# Fitting a small binder to a takeout-like protein

The target is a takeout-like protein from Tenebrionidae, the darkling beetles; the sequence shown may be one domain of it. The binder is a minibinder of 82 residues.

Target sequence: MKRFILFLCFAFCENAKLPPNFQKCNRNQADLKECVLKAAQNGISQLTRAYDKINIPNLEPFEVPEVIVGQGSGTVAVDQNFKNCKFSGFYKMKLEQFEFDFDKKILHILGTFPDITKKCDYELDGKVLLLPIKGTGKSTVVLENLVADVVFPFEEY

Starting binder sequence: EFTARMRLRVKNGDGYKDFYFYIKPDEENSEVKRIPRRLHQFLRLFLDDDDDDIEYKVAQAIAGFLQFLAHVLVLLFYKYVQ

In silico complex, binder last:
């Protein structure tokens, strides 16, 4: 018996808002690879806030909640736990390649970062020769002129 | 077979130092291993989908890559100390 009135507004609201200034590309254009590279570069510069409707979190800073790094064998066994790592500077990336290669079935991303700052909280828990070691602190690492050259191969489903 | 192959070049004095990573699908589960699979799935959708709004898909892909890189960088025991 219930009404069908619920779906009307939804379609209108979805189409009324666009994220600002993402560069457009037409799927069928002749220079699609060049357009996609420029769009990716333009998009990077705008990744300084979240875009919830397209599932993009804030990347300035970007937070990684927790990663545990164990080094547990022998007379030195210390676990390092990095918490609340925050990364700044991703938006400054300069892309050299953002290319899919259909023949090789890969996505190739090549770019450079003028600087990236990683700030983490850390915990040390373990021992060195029978002495227990426990500590906490803050870590700041600045990576200058990082070059990232990454290949992601396809798999068929 | 791998889900990602990467080279990170880091400044080292007046030169540089390269670090190479080979991420396999068979290792224990983490975001470093899952994000490349999501990028593969996105790339297939990007190629097969006739949606005219590809700029959003491009933004999503590069954001996914940056998140992947962040997780790799947490694992990299690397710092510039003076």

Every structure here, and every effect on binding, comes from a prediction model's scoring of the interface; nothing was measured.

The starting design meets the target with one strand and two helices. Strand 1 runs alongside a target strand, where the binder's R5, R7 and R9 form backbone hydrogen bonds with the target's V151, D149 and V147. R7 also forms a salt bridge with D149, and K11 forms one with E144. Helix 1 lies near the target's F100, F152 and F154. Helix 2 crosses a broad hydrophobic surface that includes the target's I44, F62, F87, F90, F98 and F113. Each round below tests a substitution against the incumbent, the best design so far.

## The long helix and its neighbor

The first round substitutes L66F, in the middle of helix 2. The binder's L66 rests against the target's L59, F90 and F113. The calculation favors the substitution, and L66F becomes the incumbent. The new ring keeps those neighbors and also reaches the target's I44, F62 and M93. A likely reason is that a larger aromatic side chain fills more of this hydrophobic surface.

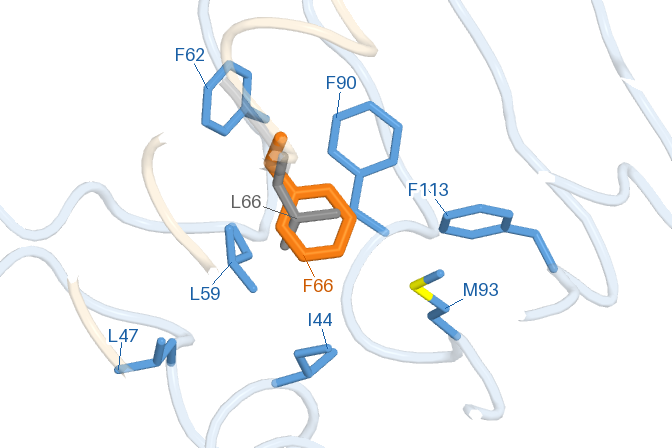
L66F on the binder, old side chain in gray and new one in orange, with the target's I44, L59, F62, F90, M93 and F113 among the residues in blue. In every panel, a dashed line is a polar contact in that particular model; only those that persist from model to model count as bonds in the text.

Next comes Y56F, near the start of helix 2. The side chain of the binder's Y56 hydrogen-bonds to the target's backbone at A16 and touches L18. The substitution ranks level with the incumbent, which stays. F56 gives up the hydrogen bond and sits against the target's I54 instead. Perhaps the aromatic ring supplies most of what this position offers, so losing the hydroxyl costs little.

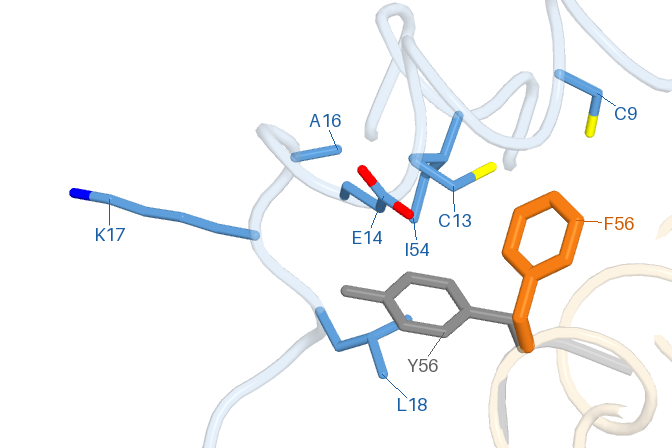
Y56F on the binder, with the target's A16, L18 and I54 among the residues drawn.

The following round moves to helix 1 with F42I. The binder's F42 has no steady contact with the target. The prediction places the two designs side by side, and the incumbent is kept. I42 makes no steady contact either, which probably explains why the exchange matters so little to the interface.

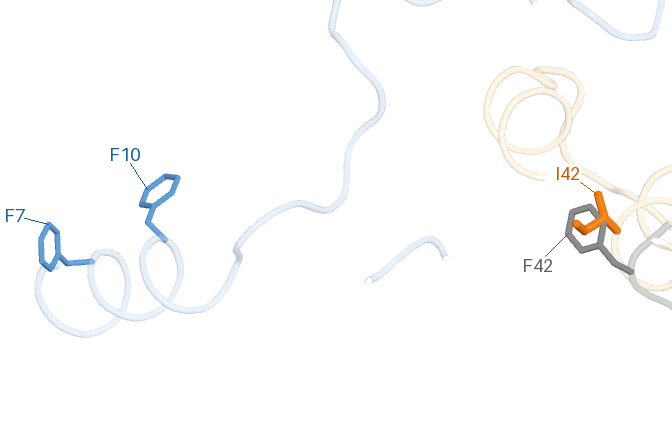
F42I on the binder, with the target's F7 and F10 drawn.

Y56A returns to the start of helix 2, where Y56 holds the target's A16 backbone and touches L18. This version is a poorer predicted binder, so Y56 remains. A56 still meets the target's L18 and I54, but the hydrogen bond is gone, and nearby E55 and V58 lose their contact with the target's F22. Since phenylalanine held level here, the missing bulk of the ring is the likelier cause.

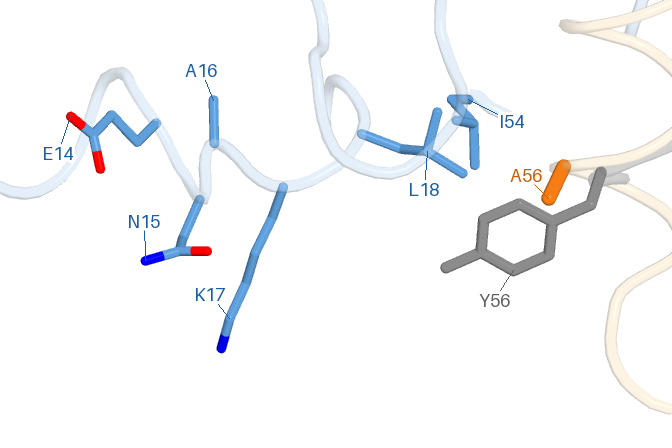
Y56A on the binder, with the target's A16, L18 and I54 among the residues drawn.

## From the strand's far end to the helix faces

V10Y lies on strand 1, where the binder's V10 makes only slight contact with the target's L143 and L146. The substitution ranks lower, and V10 stays. Y10 rests against the target's E144, while neighboring K11 loses its salt bridge with that same residue and gains a backbone hydrogen bond with N145. The much larger side chain may disturb its surroundings, though the mixed contact changes don't settle the matter.

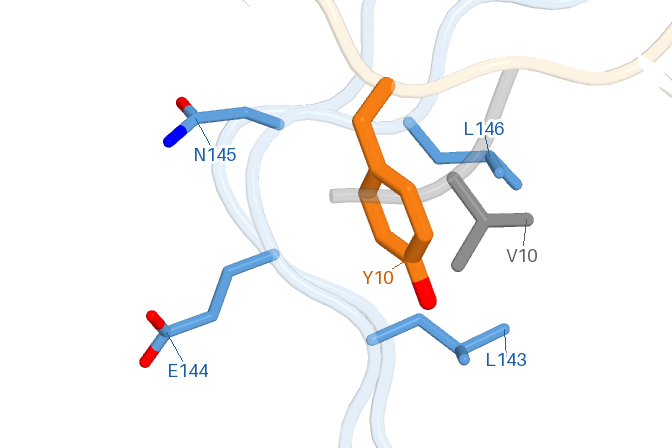
V10Y on the binder, with the target's L143, E144, N145 and L146 drawn.

In the next round, L43V shortens a side chain on helix 1. The binder's L43 touches the target's F100, L107 and F154. The calculation neither favors nor disfavors the change, and L43 is retained. V43 has only faint contact with the target's F152 and P153. Elsewhere, K57 gains a salt bridge with the target's E156, which may offset some of the lost hydrophobic contact.

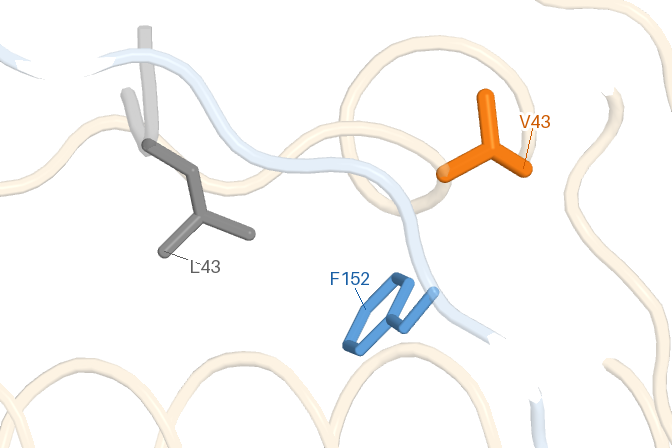
L43V, with the old binder laid onto the new pose and the target's F152 drawn.

F42L tries another aliphatic side chain at the helix 1 position that has no steady target contact. It comes out even with the incumbent, which goes forward unchanged. L42 also finds no steady partner on the target. As with isoleucine, the likely reason is that this side chain takes little direct part in the interface.

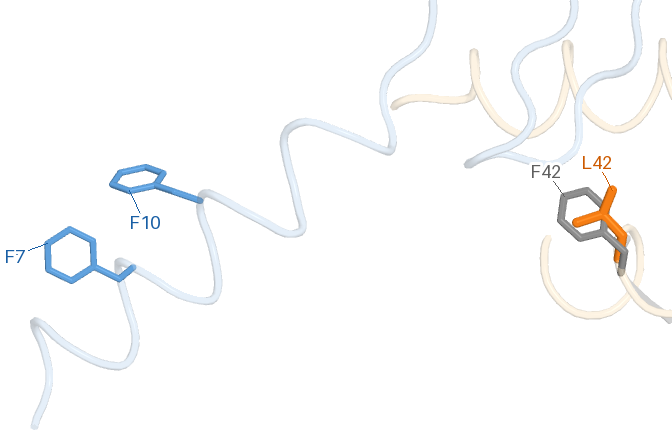
F42L on the binder, with the target's F7 and F10 drawn.

A61L enlarges a small residue on helix 2. The binder's A61 sits against the target's F98 and F100. The result is a tie, and A61 remains. L61 keeps both phenylalanines and adds the target's L107, but V58 loses F22 and F65 loses F113. The extra hydrophobic bulk may be paid for by these losses nearby.

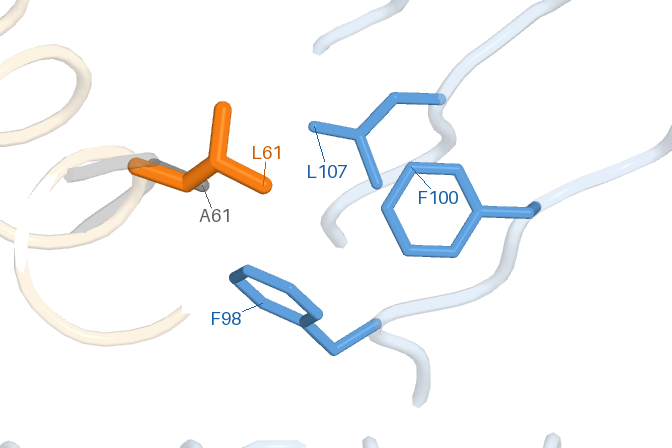
A61L on the binder, with the target's F98, F100 and L107 drawn.

## The paired strand

R7E reverses a charge in the middle of strand 1. The binder's R7 pairs with the target's D149 through both a backbone hydrogen bond and a salt bridge. The substitution is disfavored by the calculation, and R7 stays. E7 has only weak contact with the target's V147, A148 and D149. Like charges repel, so a glutamate facing D149 probably replaces an attraction with a repulsion.

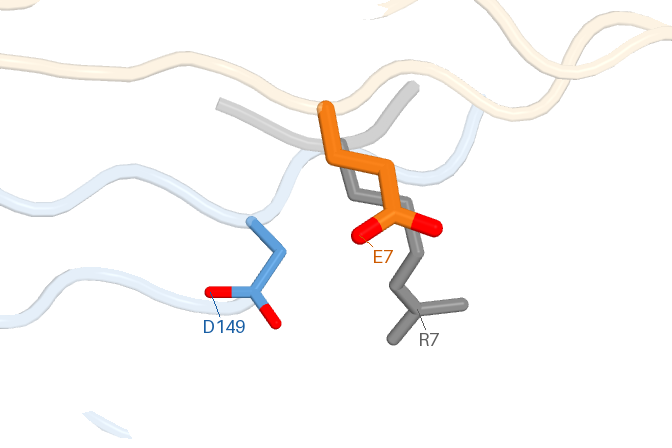
R7E on the binder, with the target's D149 drawn.

One residue along, L8F places an aromatic ring where the binder's L8 touches the target's A148. It comes out behind in the prediction, and L8 is kept. F8 still meets A148 and adds the target's L146, so the contacts don't explain the drop. The larger ring may simply fit less well here.

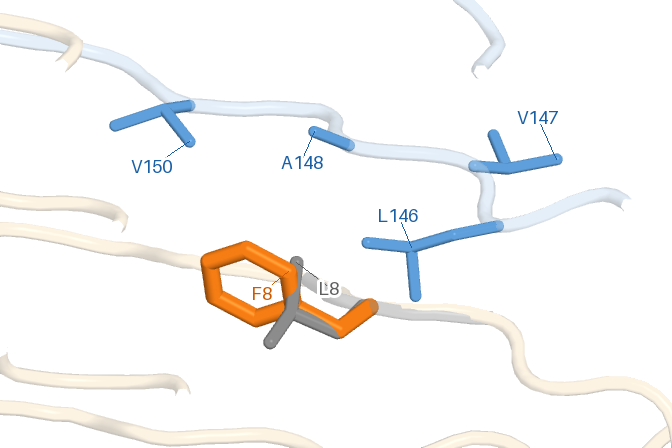
L8F on the binder, with the target's L146, V147, A148 and V150 drawn.

Q41K moves back to helix 1, where the binder's Q41 has no steady target contact. The new design ranks the same as the incumbent, which is retained. K41 finds no steady partner either, although A61 on helix 2 loses its contact with the target's F100. Away from the target, the added positive charge probably has little to act on.

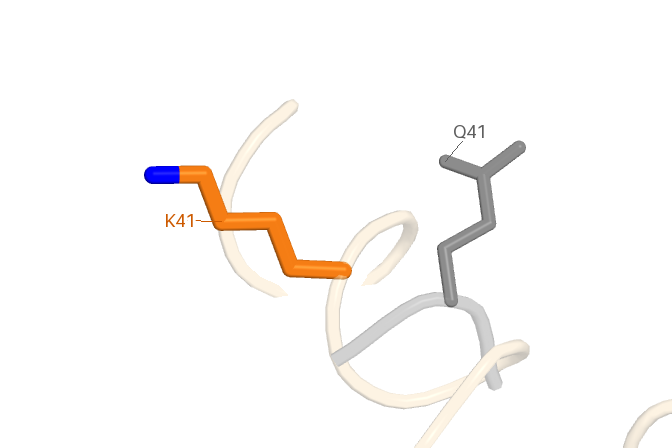
Q41K, with the old binder laid onto the new pose and no target residue close enough to be drawn.

## The hydrophobic center and its borders

F65E changes a residue in the middle of helix 2. The binder's F65 is surrounded by the target's M93, I109, F113, V150 and F152. The substitution ranks far lower, and F65 stays. The model no longer settles on a reliable placement for the binder, so there are no new contacts to interpret. Placing a negative charge among hydrophobic side chains is the probable cause.

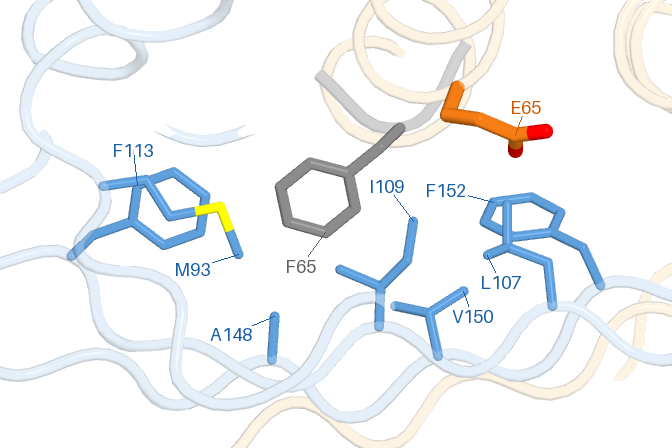
F65E on the binder, with the target's M93, I109, F113, V150 and F152 among the residues drawn.

R5L is on strand 1, where the binder's R5 forms a backbone hydrogen bond with the target's V151 and also rests its side chain there. The leucine version is a poorer predicted binder, and R5 is retained. L5 keeps the backbone bond but loses the side-chain contact. Leucine is shorter than arginine, which may leave V151 less well covered.

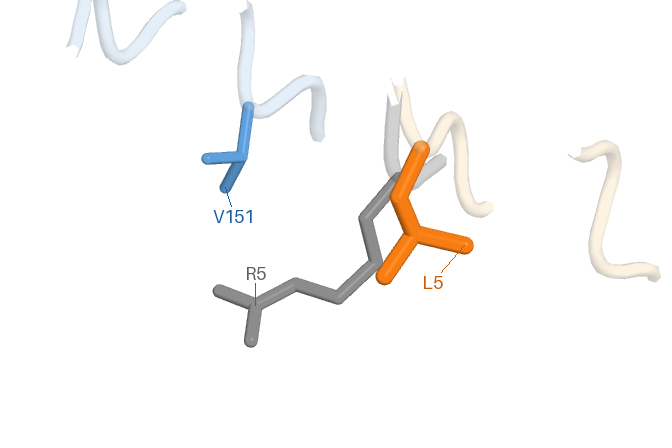
R5L on the binder, with the target's V151 drawn.

L73D introduces a charge toward the later part of helix 2. The binder's L73 touches the target's F87 and F90. The incumbent ranks higher, so L73 remains. D73 gains a salt bridge and a backbone hydrogen bond with the target's K118, yet keeps F87 and loses F90. The new polar contacts probably don't repay the cost of a charge beside these aromatic residues.

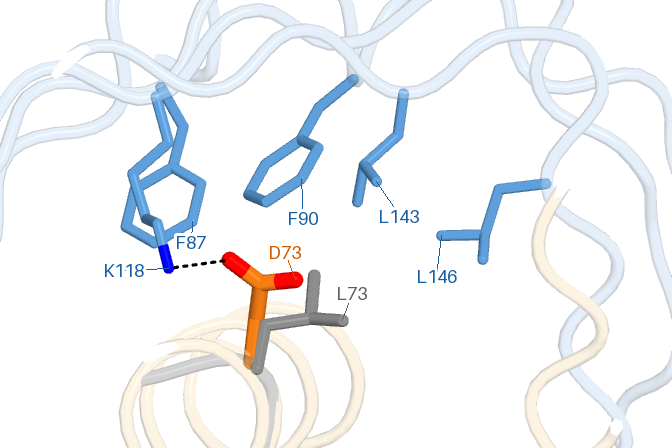
L73D on the binder, with the target's F87, F90 and K118 among the residues drawn.

F65W keeps an aromatic side chain at the center of helix 2, where F65 meets the target's M93, I109, F113, V150 and F152. The calculation strongly disfavors it, and F65 stays. W65 keeps all of those neighbors and adds A148, but the whole binder shifts and other helix 2 residues lose contacts. Tryptophan is larger than phenylalanine, so the space here may be too tight for it.

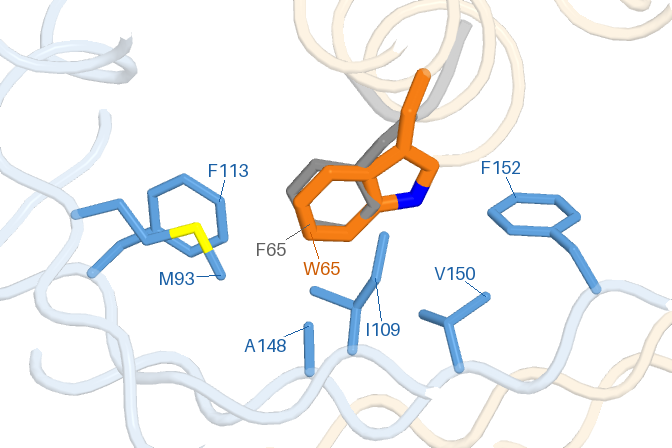
F65W on the binder, with the target's M93, I109, F113, A148, V150 and F152 drawn.

## The flanking helix and the far end

L47I exchanges one branched aliphatic residue for another on helix 1. The binder's L47 touches the target's F154. The two versions are predicted to bind about equally, and L47 is kept. I47 holds the same contact, while K11 on the strand loses its salt bridge with the target's E144. The close match in size and polarity probably accounts for the even result.

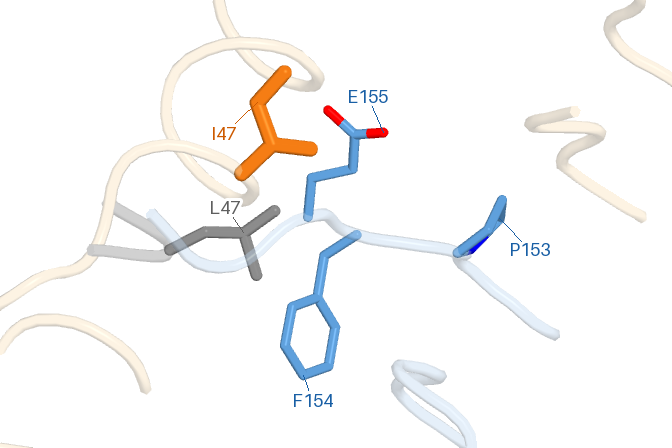
L47I, with the old binder laid onto the new pose and the target's P153, F154 and E155 drawn.

Y78L lies near the end of helix 2, where the binder's Y78 touches the target's V69, Q80 and F82. It neither gains nor loses rank, and Y78 remains. L78 keeps V69 and F82 but drops Q80. Hydrophobic contact with the two retained neighbors may be enough to hold the design level.

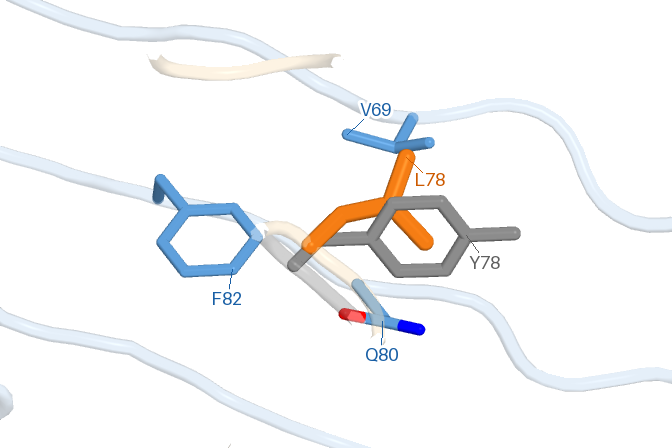
Y78L on the binder, with the target's V69, Q80 and F82 drawn.

L39M is on helix 1, where the binder's L39 rests against the target's F152. The substitution comes out ahead in the prediction, and L39M joins L66F in the incumbent. M39 touches the same phenylalanine, while V58 on helix 2 gains contact with the target's A39. These contacts don't fully explain the gain; methionine's greater flexibility may help it settle against F152.

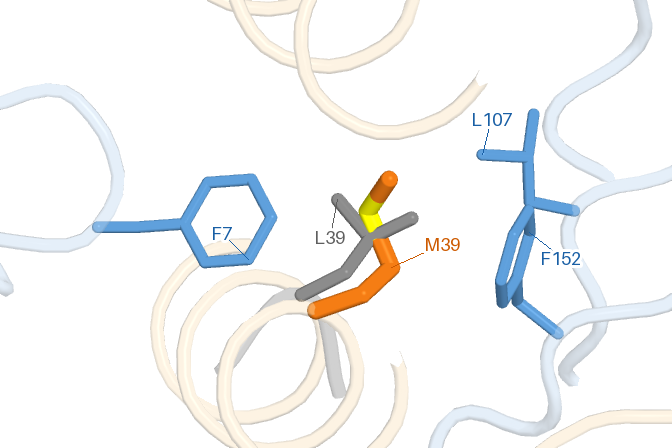
L39M on the binder, with the target's F7, L107 and F152 drawn.

Y78N returns to the end of helix 2, where Y78 touches the target's V69, Q80 and F82. The design is on a par with the incumbent, which stands. N78 keeps F82, loses V69 and Q80, and forms a hydrogen bond with the target's K118. That polar contact may make up for the smaller hydrophobic surface.

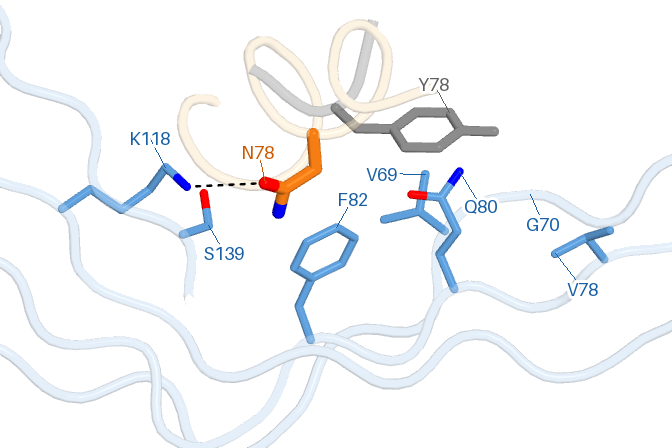
Y78N on the binder, with the target's V69, Q80, F82 and K118 among the residues drawn.

## The finished interface

The overall best design is the starting binder with L66F/L39M, and it is a better predicted binder than the start.

Final binder sequence: EFTARMRLRVKNGDGYKDFYFYIKPDEENSEVKRIPRRMHQFLRLFLDDDDDDIEYKVAQAIAGFFQFLAHVLVLLFYKYVQ

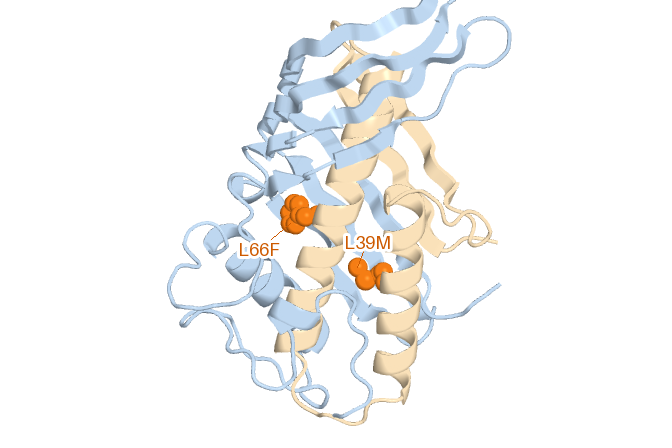
The whole final complex, target in pale blue and binder in pale orange, with the side chains that differ from the start shown as orange spheres.

## What this target wants from a binder

The predictions favor a hydrophobic helix 2 across the target's phenylalanine-rich surface, fitted closely to its shape. Position 66 suits phenylalanine better than leucine. Position 65 also wants phenylalanine: glutamate brings a charge and tryptophan more bulk, and both fall far behind. At 73, leucine is preferred to aspartate, even though aspartate finds a salt bridge. At 56, an aromatic side chain serves well with or without its hydroxyl, while alanine is too small.

On strand 1, the predictions favor arginine at 7, opposite the target's D149, and arginine rather than leucine at 5. Leucine at 8 and valine at 10 are each preferred to the one larger aromatic residue tried there, though the contacts leave the reasons uncertain.

On helix 1, methionine at 39 is favored over leucine beside the target's F152, again without a full explanation. Positions 41 and 42 have no steady target contact and accept the changes tried. Positions 43, 47, 61 and 78 do touch the target, yet they also tolerate their substitutions, so contact alone doesn't make a residue critical.

The things to avoid are charges within the hydrophobic surface, a negative charge facing D149, and the assumption that a larger side chain or an added contact must help. Extra bulk is favored at 66, makes no difference at 61 and is disfavored at 65. Each position has to be judged by its own surroundings.